# Designing a nanobody against Csm2

The target is the CRISPR system Cms protein Csm2, from Bacillota.

Target sequence: MKTINETNYVDKAEKAIRSLRDKAEQQRKGRGELKIVTTSKIRNLLAMTADIYNQVLRCQKDSLDEKLKGRMEYLRVRFMYECGRDDKDKLVTNFVNEAQILDVLKEINGSKKNYILFSRYMEALIAFHKYYGGKD

Starting nanobody, numbered sequentially along the chain: QVQLVESGGGLVQAGGSLRLSCAASGITFSDYFLAWYRQDPGKQRALVARIPEDGSTIYDDSVKGRFTISRDNAKNTVHLQMNSLKPEDTAVYYCNALDTDRMEFYWGQGTQVTVSS

A model of the two together, with the target as the first chain:
Amino acid sequence: MKTINETNYVDKAEKAIRSLRDKAEQQRKGRGELKIVTTSKIRNLLAMTADIYNQVLRCQKDSLDEKLKGRMEYLRVRFMYECGRDDKDKLVTNFVNEAQILDVLKEINGSKKNYILFSRYMEALIAFHKYYGGKD
Amino acid sequence: QVQLVESGGGLVQAGGSLRLSCAASGITFSDYFLAWYRQDPGKQRALVARIPEDGSTIYDDSVKGRFTISRDNAKNTVHLQMNSLKPEDTAVYYCNALDTDRMEFYWGQGTQVTVSS
Repeated sequence: MKTINETNYVDKAEKAIRSLRDKAEQQRKGRGELKIVTTSKIRNLLAMTADIYNQVLRCQKDSLDEKLKGRMEYLRVRFMYECGRDDKDKLVTNFVNEAQILDVLKEINGSKKNYILFSRYMEALIAFHKYYGGKD
Repeated sequence: QVQLVESGGGLVQAGGSLRLSCAASGITFSDYFLAWYRQDPGKQRALVARIPEDGSTIYDDSVKGRFTISRDNAKNTVHLQMNSLKPEDTAVYYCNALDTDRMEFYWGQGTQVTVSS
């Protein structure tokens, strides 16, 4: 996977969350509440992947079957849809862009290892978001 | 109960060296991603260096070539050798351990590093 790998995905997740927070702070200019995606919303995005994750874990080969590949393409569409539903503040869009989620999803390329890495990356994003004061 | 304790901070002249150490109780470091972070006044903590379980290393560009992170799993410690120190390295430095299976973070209380010109 080009965007993340087994040794850097934690660092990439932290940098994405810090960048997201820095940009949200710049837009706020010290006024009002920080407008940033909630931890609950990120968990909801990850929850869309849970059924696929369970099926991926049961695969014995790294190359996933066509049914699972199709579900992964639909997952990319679902993430794009959630960005399009975003309100005027673009909270989901900004998160998905900073974390390069659509690129990571594309780079899974039907690989079991890559899907598991994507899932761990999403969990790292949640963990850092919560650590740096993200709201539920 | 997990406890991380940093030591080795202090005042040093520019160009000097310090060695930070972090010892853990309540966890076994061999199963963790270990890191050193720094915090400047009014800013978020920033990664300085990380060492995953496999011993590979990641450094912030500002410290690359000057700082070395290392781990001693037998002693349950992680270290940061800080060479060629500059006044801009002045910060509170924090030890960090991450359980990547549970995505749980453990932090030390921090140790002050002050580099005078």

Every structure and outcome here is a computer prediction, and none is a laboratory measurement.

## Trial 1: R102→E

Q: What does reversing a charge in the nanobody's CDR3 do?

A: R102→E is predicted to make no real difference. Neither version has a reliably placed interface, so there are no contacts to compare. The starting design remains the parent, the design on which the next trial builds.

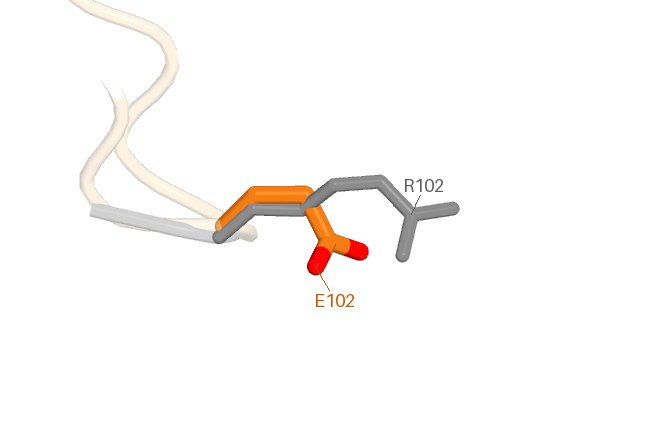
R102→E, with the old side chain in gray and the new one in orange; target residues would be blue, but none is close enough to draw. Here and below, any dashes link polar atoms that lie close in one sampled model; the discussion ignores those that don't recur across predictions.

## Trial 2: D54→N/S56→N/L98→F/T100→V

Q: How do two asparagines in CDR2 fare alongside phenylalanine and valine in CDR3?

A: The set is expected to help, and it becomes the parent. A defined binding pose appears, with F98 against target V10, A124 and A127, and V100 against target R120. In CDR2, N56 only grazes target T7 and N54 makes no consistent contact. Nonpolar packing on the target's helices is a plausible reason, though this trial cannot divide the credit.

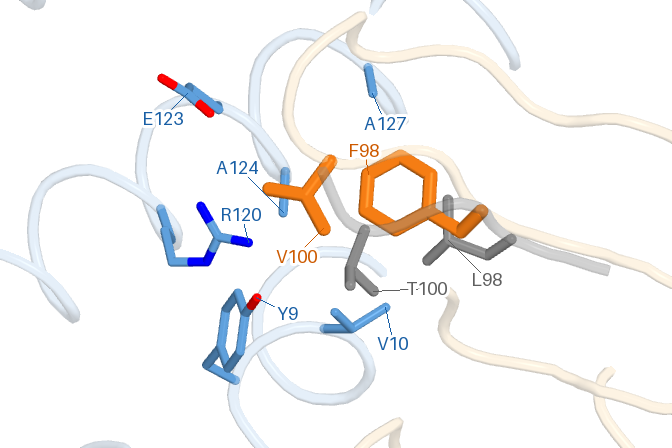
T100→V and L98→F beside target Y9, V10, R120, E123, A124 and A127.

## Trial 3: Y32→L

Q: What happens when a CDR1 tyrosine becomes leucine?

A: Y32→L scores far above the parent and is carried forward. Neither side chain consistently touches the target, so contacts do not explain the gain. An effect on the loop's shape is possible.

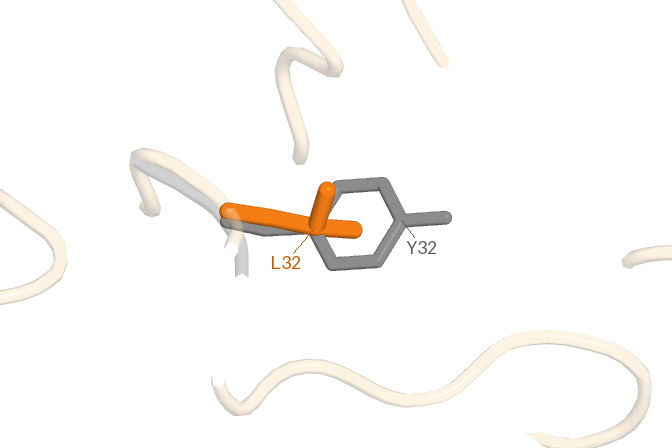
Y32→L, with no target residue near enough to show.

## Trial 4: R50→F

Q: How does an aromatic ring compare with arginine at CDR2 position 50?

A: R50→F is predicted to destabilize the complex severely and is dropped. The parent's R50 rests on target V10 and forms a salt bridge with target E14. Phenylalanine cannot pair with that acid, which may be why the variant has no dependable pose.

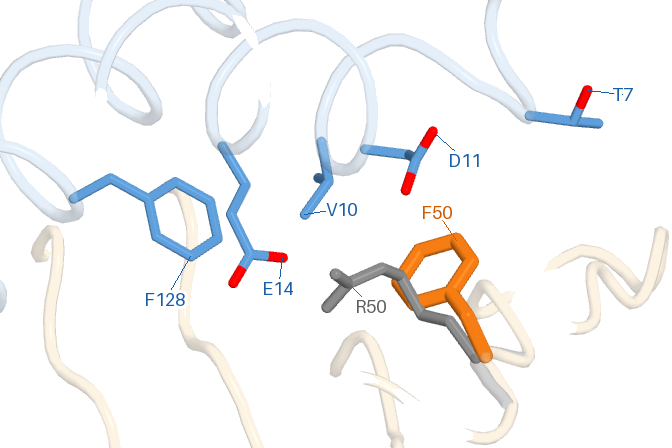
R50→F laid onto the parent's pose, near target V10, D11 and E14.

## Trial 5: R50→L

Q: And what about leucine at the same position?

A: R50→L is also expected to hurt badly, so arginine stays. The pose again becomes uncertain. Leucine is smaller than phenylalanine, so ring bulk is unlikely to explain both results. The shared loss of a long, positive side chain reaching target E14 is a better explanation.

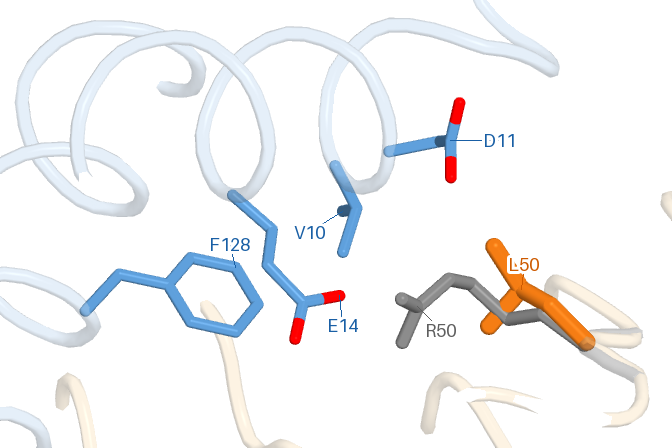
R50→L overlaid on the parent's pose, with target V10, D11, E14 and F128.

## Trial 6: F33→Y/I58→H/F105→I

Q: What comes of changing one hydrophobic residue in each CDR?

A: The variant greatly underperforms in silico and is discarded. In the parent, F33 lies against target Y9 and V10, I58 against target N8 and D11, and F105 against target A127, F128 and Y131. The mutations make the first two more polar and remove the ring from the third. No reliable pose survives, and any of them could be responsible.

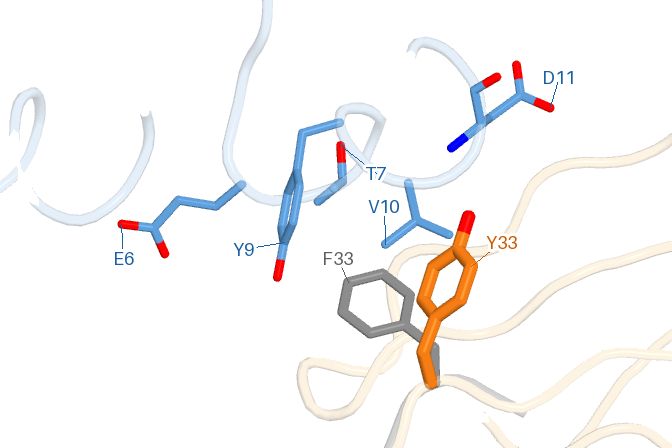
F33→Y placed on the parent's pose, near target T7, Y9 and V10.

## Trial 7: F98→L

Q: What if CDR3 position 98 returns to its original leucine?

A: F98→L is predicted to be very harmful, and F98 is retained. Its ring spans target V10, A124 and A127, whereas the leucine variant cannot be placed with confidence. Alanines leave room for a large partner, and leucine probably fills that space less well. This isolates one mutation from trial 2 and shows that the parent depends on it.

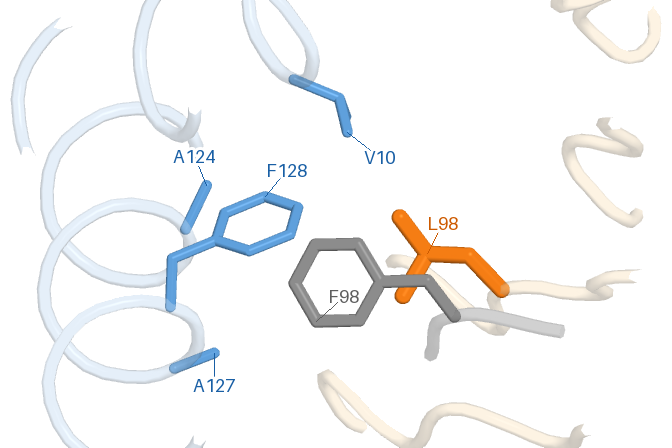
F98→L among target V10, A124, A127 and F128.

## Trial 8: G55→W

Q: How does the complex respond to tryptophan in place of a CDR2 glycine?

A: G55→W scores far below the parent and is not kept. G55 only brushes target T7, and with tryptophan the pose is no longer well defined. The large ring may crowd this edge, or the loop may need a backbone shape that glycine adopts more easily.

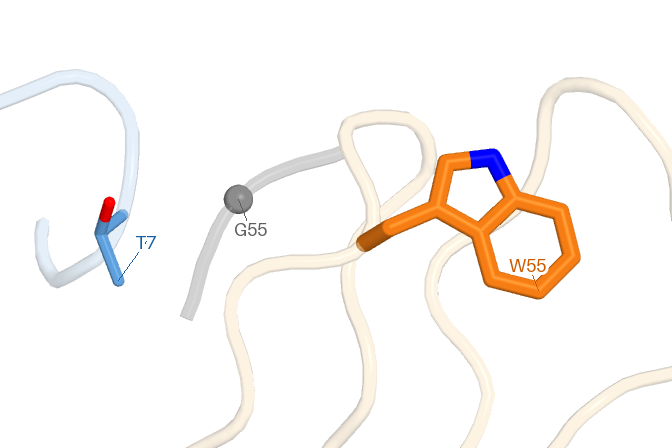
G55→W next to target T7.

## Trial 9: D101→R

Q: What does swapping an acid for a base at CDR3 position 101 do?

A: D101→R is predicted to stabilize the complex and joins the parent. D101 forms a salt bridge with target R120 but sits near the like-charged target E123. R101 reverses this, pairing with E123 while lying near the positive R120. Each thus has one attraction and one repulsion, but arginine also packs against R120, which may tip the balance.

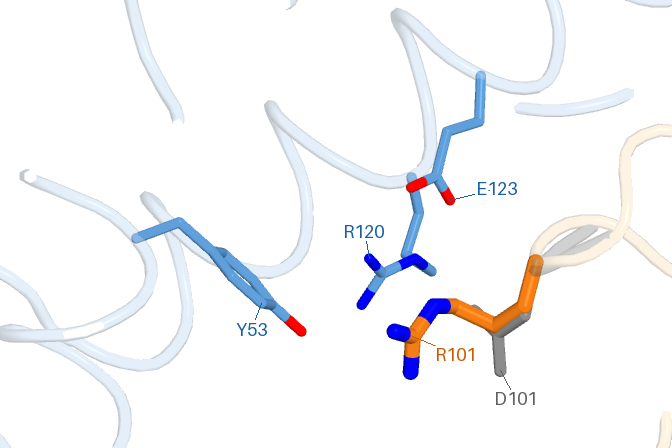
D101→R with target Y53, R120 and E123.

## Trial 10: F33→T

Q: How does threonine compare with phenylalanine at CDR1 position 33?

A: F33→T is predicted to be harmless but no real improvement, so the parent is unchanged. F33 touches target Y9 and V10, while T33 keeps only V10. The ring's contact with Y9 appears dispensable.

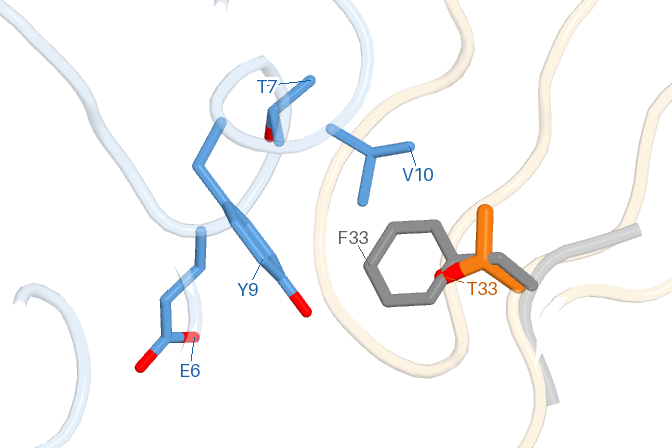
F33→T near target E6, T7, Y9 and V10.

## Trial 11: F29→L/F33→T

Q: What happens when that threonine comes with a second CDR1 mutation?

A: The pair outperforms the parent in silico, and both mutations are adopted. T33 again keeps only target V10, and position 29 has no consistent target contact before or after. Elsewhere, nanobody N56 gains a backbone hydrogen bond to target T7. Since F33→T alone is neutral, F29→L seems to make the difference in this pairing, perhaps by adjusting how the loops sit.

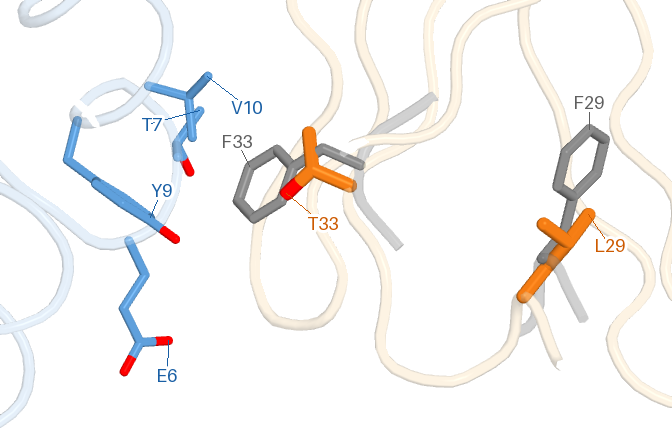
F33→T and F29→L, with target E6, T7, Y9 and V10.

## Trial 12: L34→T/E53→P/R102→E

Q: What is the effect of a threonine in CDR1, a proline in CDR2 and a charge reversal in CDR3?

A: This combination is expected to help and becomes the parent. None of the three positions steadily touches the target in either version, but nearby contacts change. Nanobody R50 now packs on target D11, and nanobody N54 and N56 both hydrogen-bond to target T7, replacing N56's backbone bond. Proline may steady CDR2, although no single mutation can be credited.

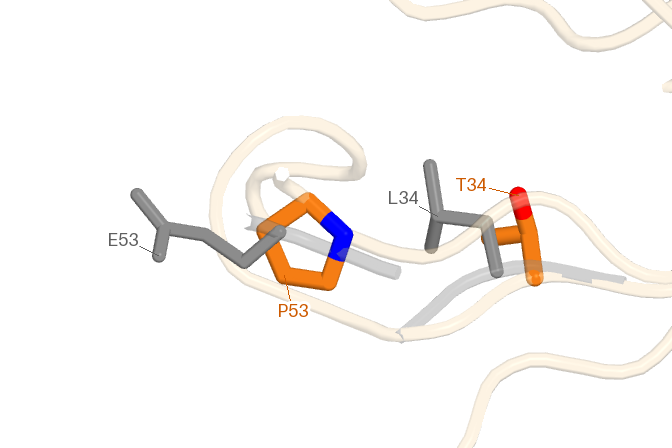
E53→P and L34→T, with no target residue close enough to appear.

## Trial 13: M103→Y/F105→I

Q: What if CDR3 gains a ring at one position and gives one up at another?

A: The pair is predicted to destabilize the complex sharply and is set aside. The parent's M103 lies along target E123, I126 and A127, and its F105 covers target A127, F128 and Y131. The variant has no trustworthy pose. Tyrosine may fit less well than flexible methionine, and isoleucine may cover less of the aromatic patch. F105→I also appears in trial 6, which makes it a suspect, but it is not tested alone.

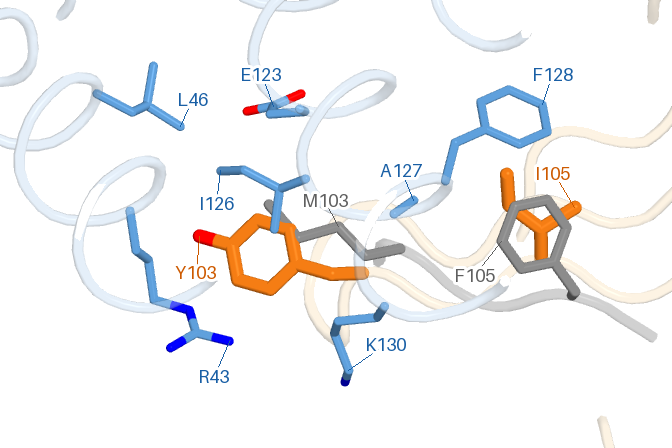
M103→Y and F105→I facing target E123, I126, A127 and F128.

## Trial 14: P52→T/I58→S

Q: How do two small hydroxyl side chains fare in CDR2?

A: They score far below the parent, which stays as it is. P52 packs on target T7, whereas T52 only skims target E6 and T7. I58 packs on target T7, N8 and D11, whereas S58 offers a hydrogen bond to D11. Nanobody N54 also loses its bond to T7. The new polar contact apparently cannot repay the lost fit, even on this polar surface.

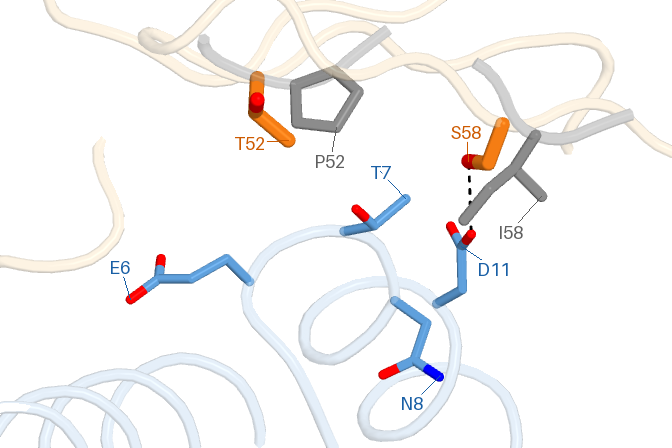
I58→S and P52→T beside target E6, T7, N8 and D11.

## Trial 15: P52→K/V100→E/F105→M

Q: What follows from introducing lysine in CDR2, and glutamate and methionine in CDR3?

A: These mutations are expected to hurt greatly, and none is kept. The pose becomes unreliable, with P52's packing on target T7 and F105's on target A127, F128 and Y131 both altered. V100 nestles among target Y9, R120, E123 and A124, where glutamate might attract R120 but repel E123. The three effects cannot be separated.

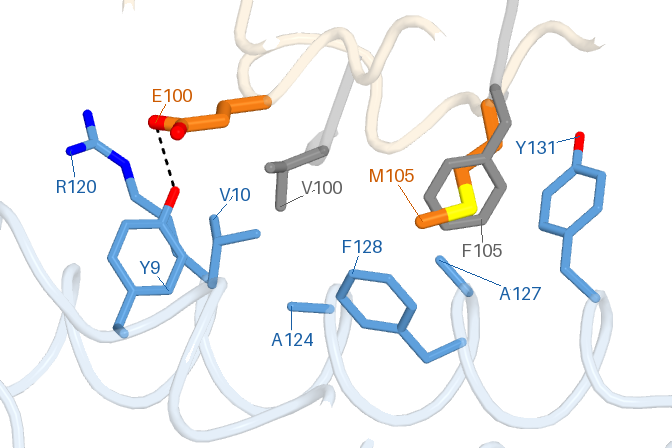
V100→E and F105→M near target Y9, R120, A124, A127, F128 and Y131.

## Trial 16: V100→F

Q: How does a larger nonpolar side chain do at CDR3 position 100?

A: V100→F underperforms by a wide margin in silico, so valine remains. No convincing pose is found with phenylalanine. The space between target Y9, R120, E123 and A124 probably suits a compact side chain and is too tight for a ring.

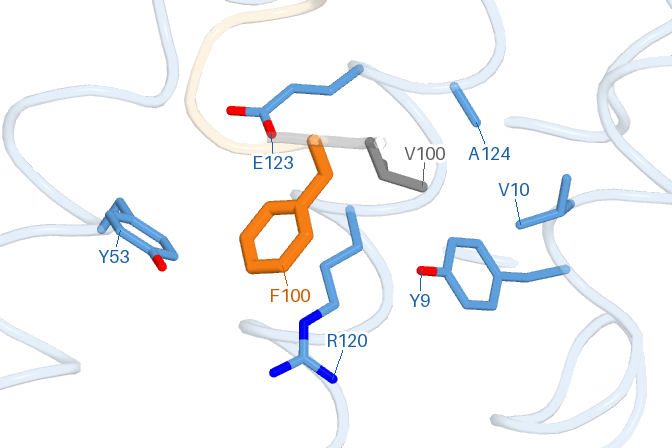
V100→F surrounded by target Y9, V10, Y53, R120, E123 and A124.

## What the predictions favor

The best design comes from trial 12. It scores far above the start and has a confidently predicted interface.

Final sequence: QVQLVESGGGLVQAGGSLRLSCAASGITLSDLTTAWYRQDPGKQRALVARIPPNGNTIYDDSVKGRFTISRDNAKNTVHLQMNSLKPEDTAVYYCNAFDVREMEFYWGQGTQVTVSS

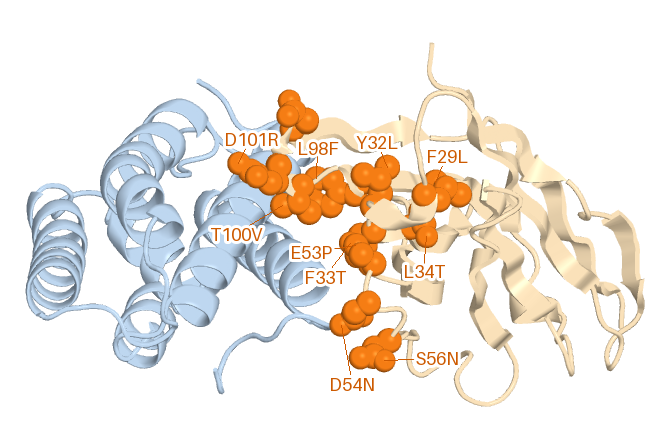
The final complex, with the target in pale blue, the nanobody in pale orange and side chains that differ from the start as orange spheres.

The predictions favor a nonpolar CDR3 face over the target helix running from R120 to Y131. Nanobody position 98 wants a broad ring, and position 100 a compact side chain such as valine. M103, F105 and framework W107 extend the packing, though their individual roles are untested. Arginine is preferred to aspartate at 101, where it still packs on target R120 in the final model but no longer bridges to target E123.

The target's N-terminal region wants charge pairing and a close fit. Nanobody R50 ends up bridging target D11 and E14, while framework Y37 hydrogen-bonds to target E14 and framework R45 makes a backbone hydrogen bond with target R18. Nanobody P52 and I58 pack around target T7, and N54 and N56 hydrogen-bond to it. Positions without direct contact matter too, above all leucine at nanobody position 32.

In the nanobody, the predictions argue against hydrophobic replacements for R50, leucine at 98, large rings at 55 or 100, and trading the packing of P52 and I58 for small polar groups. Every variant that replaces F105 also fares much worse, although always with other mutations present.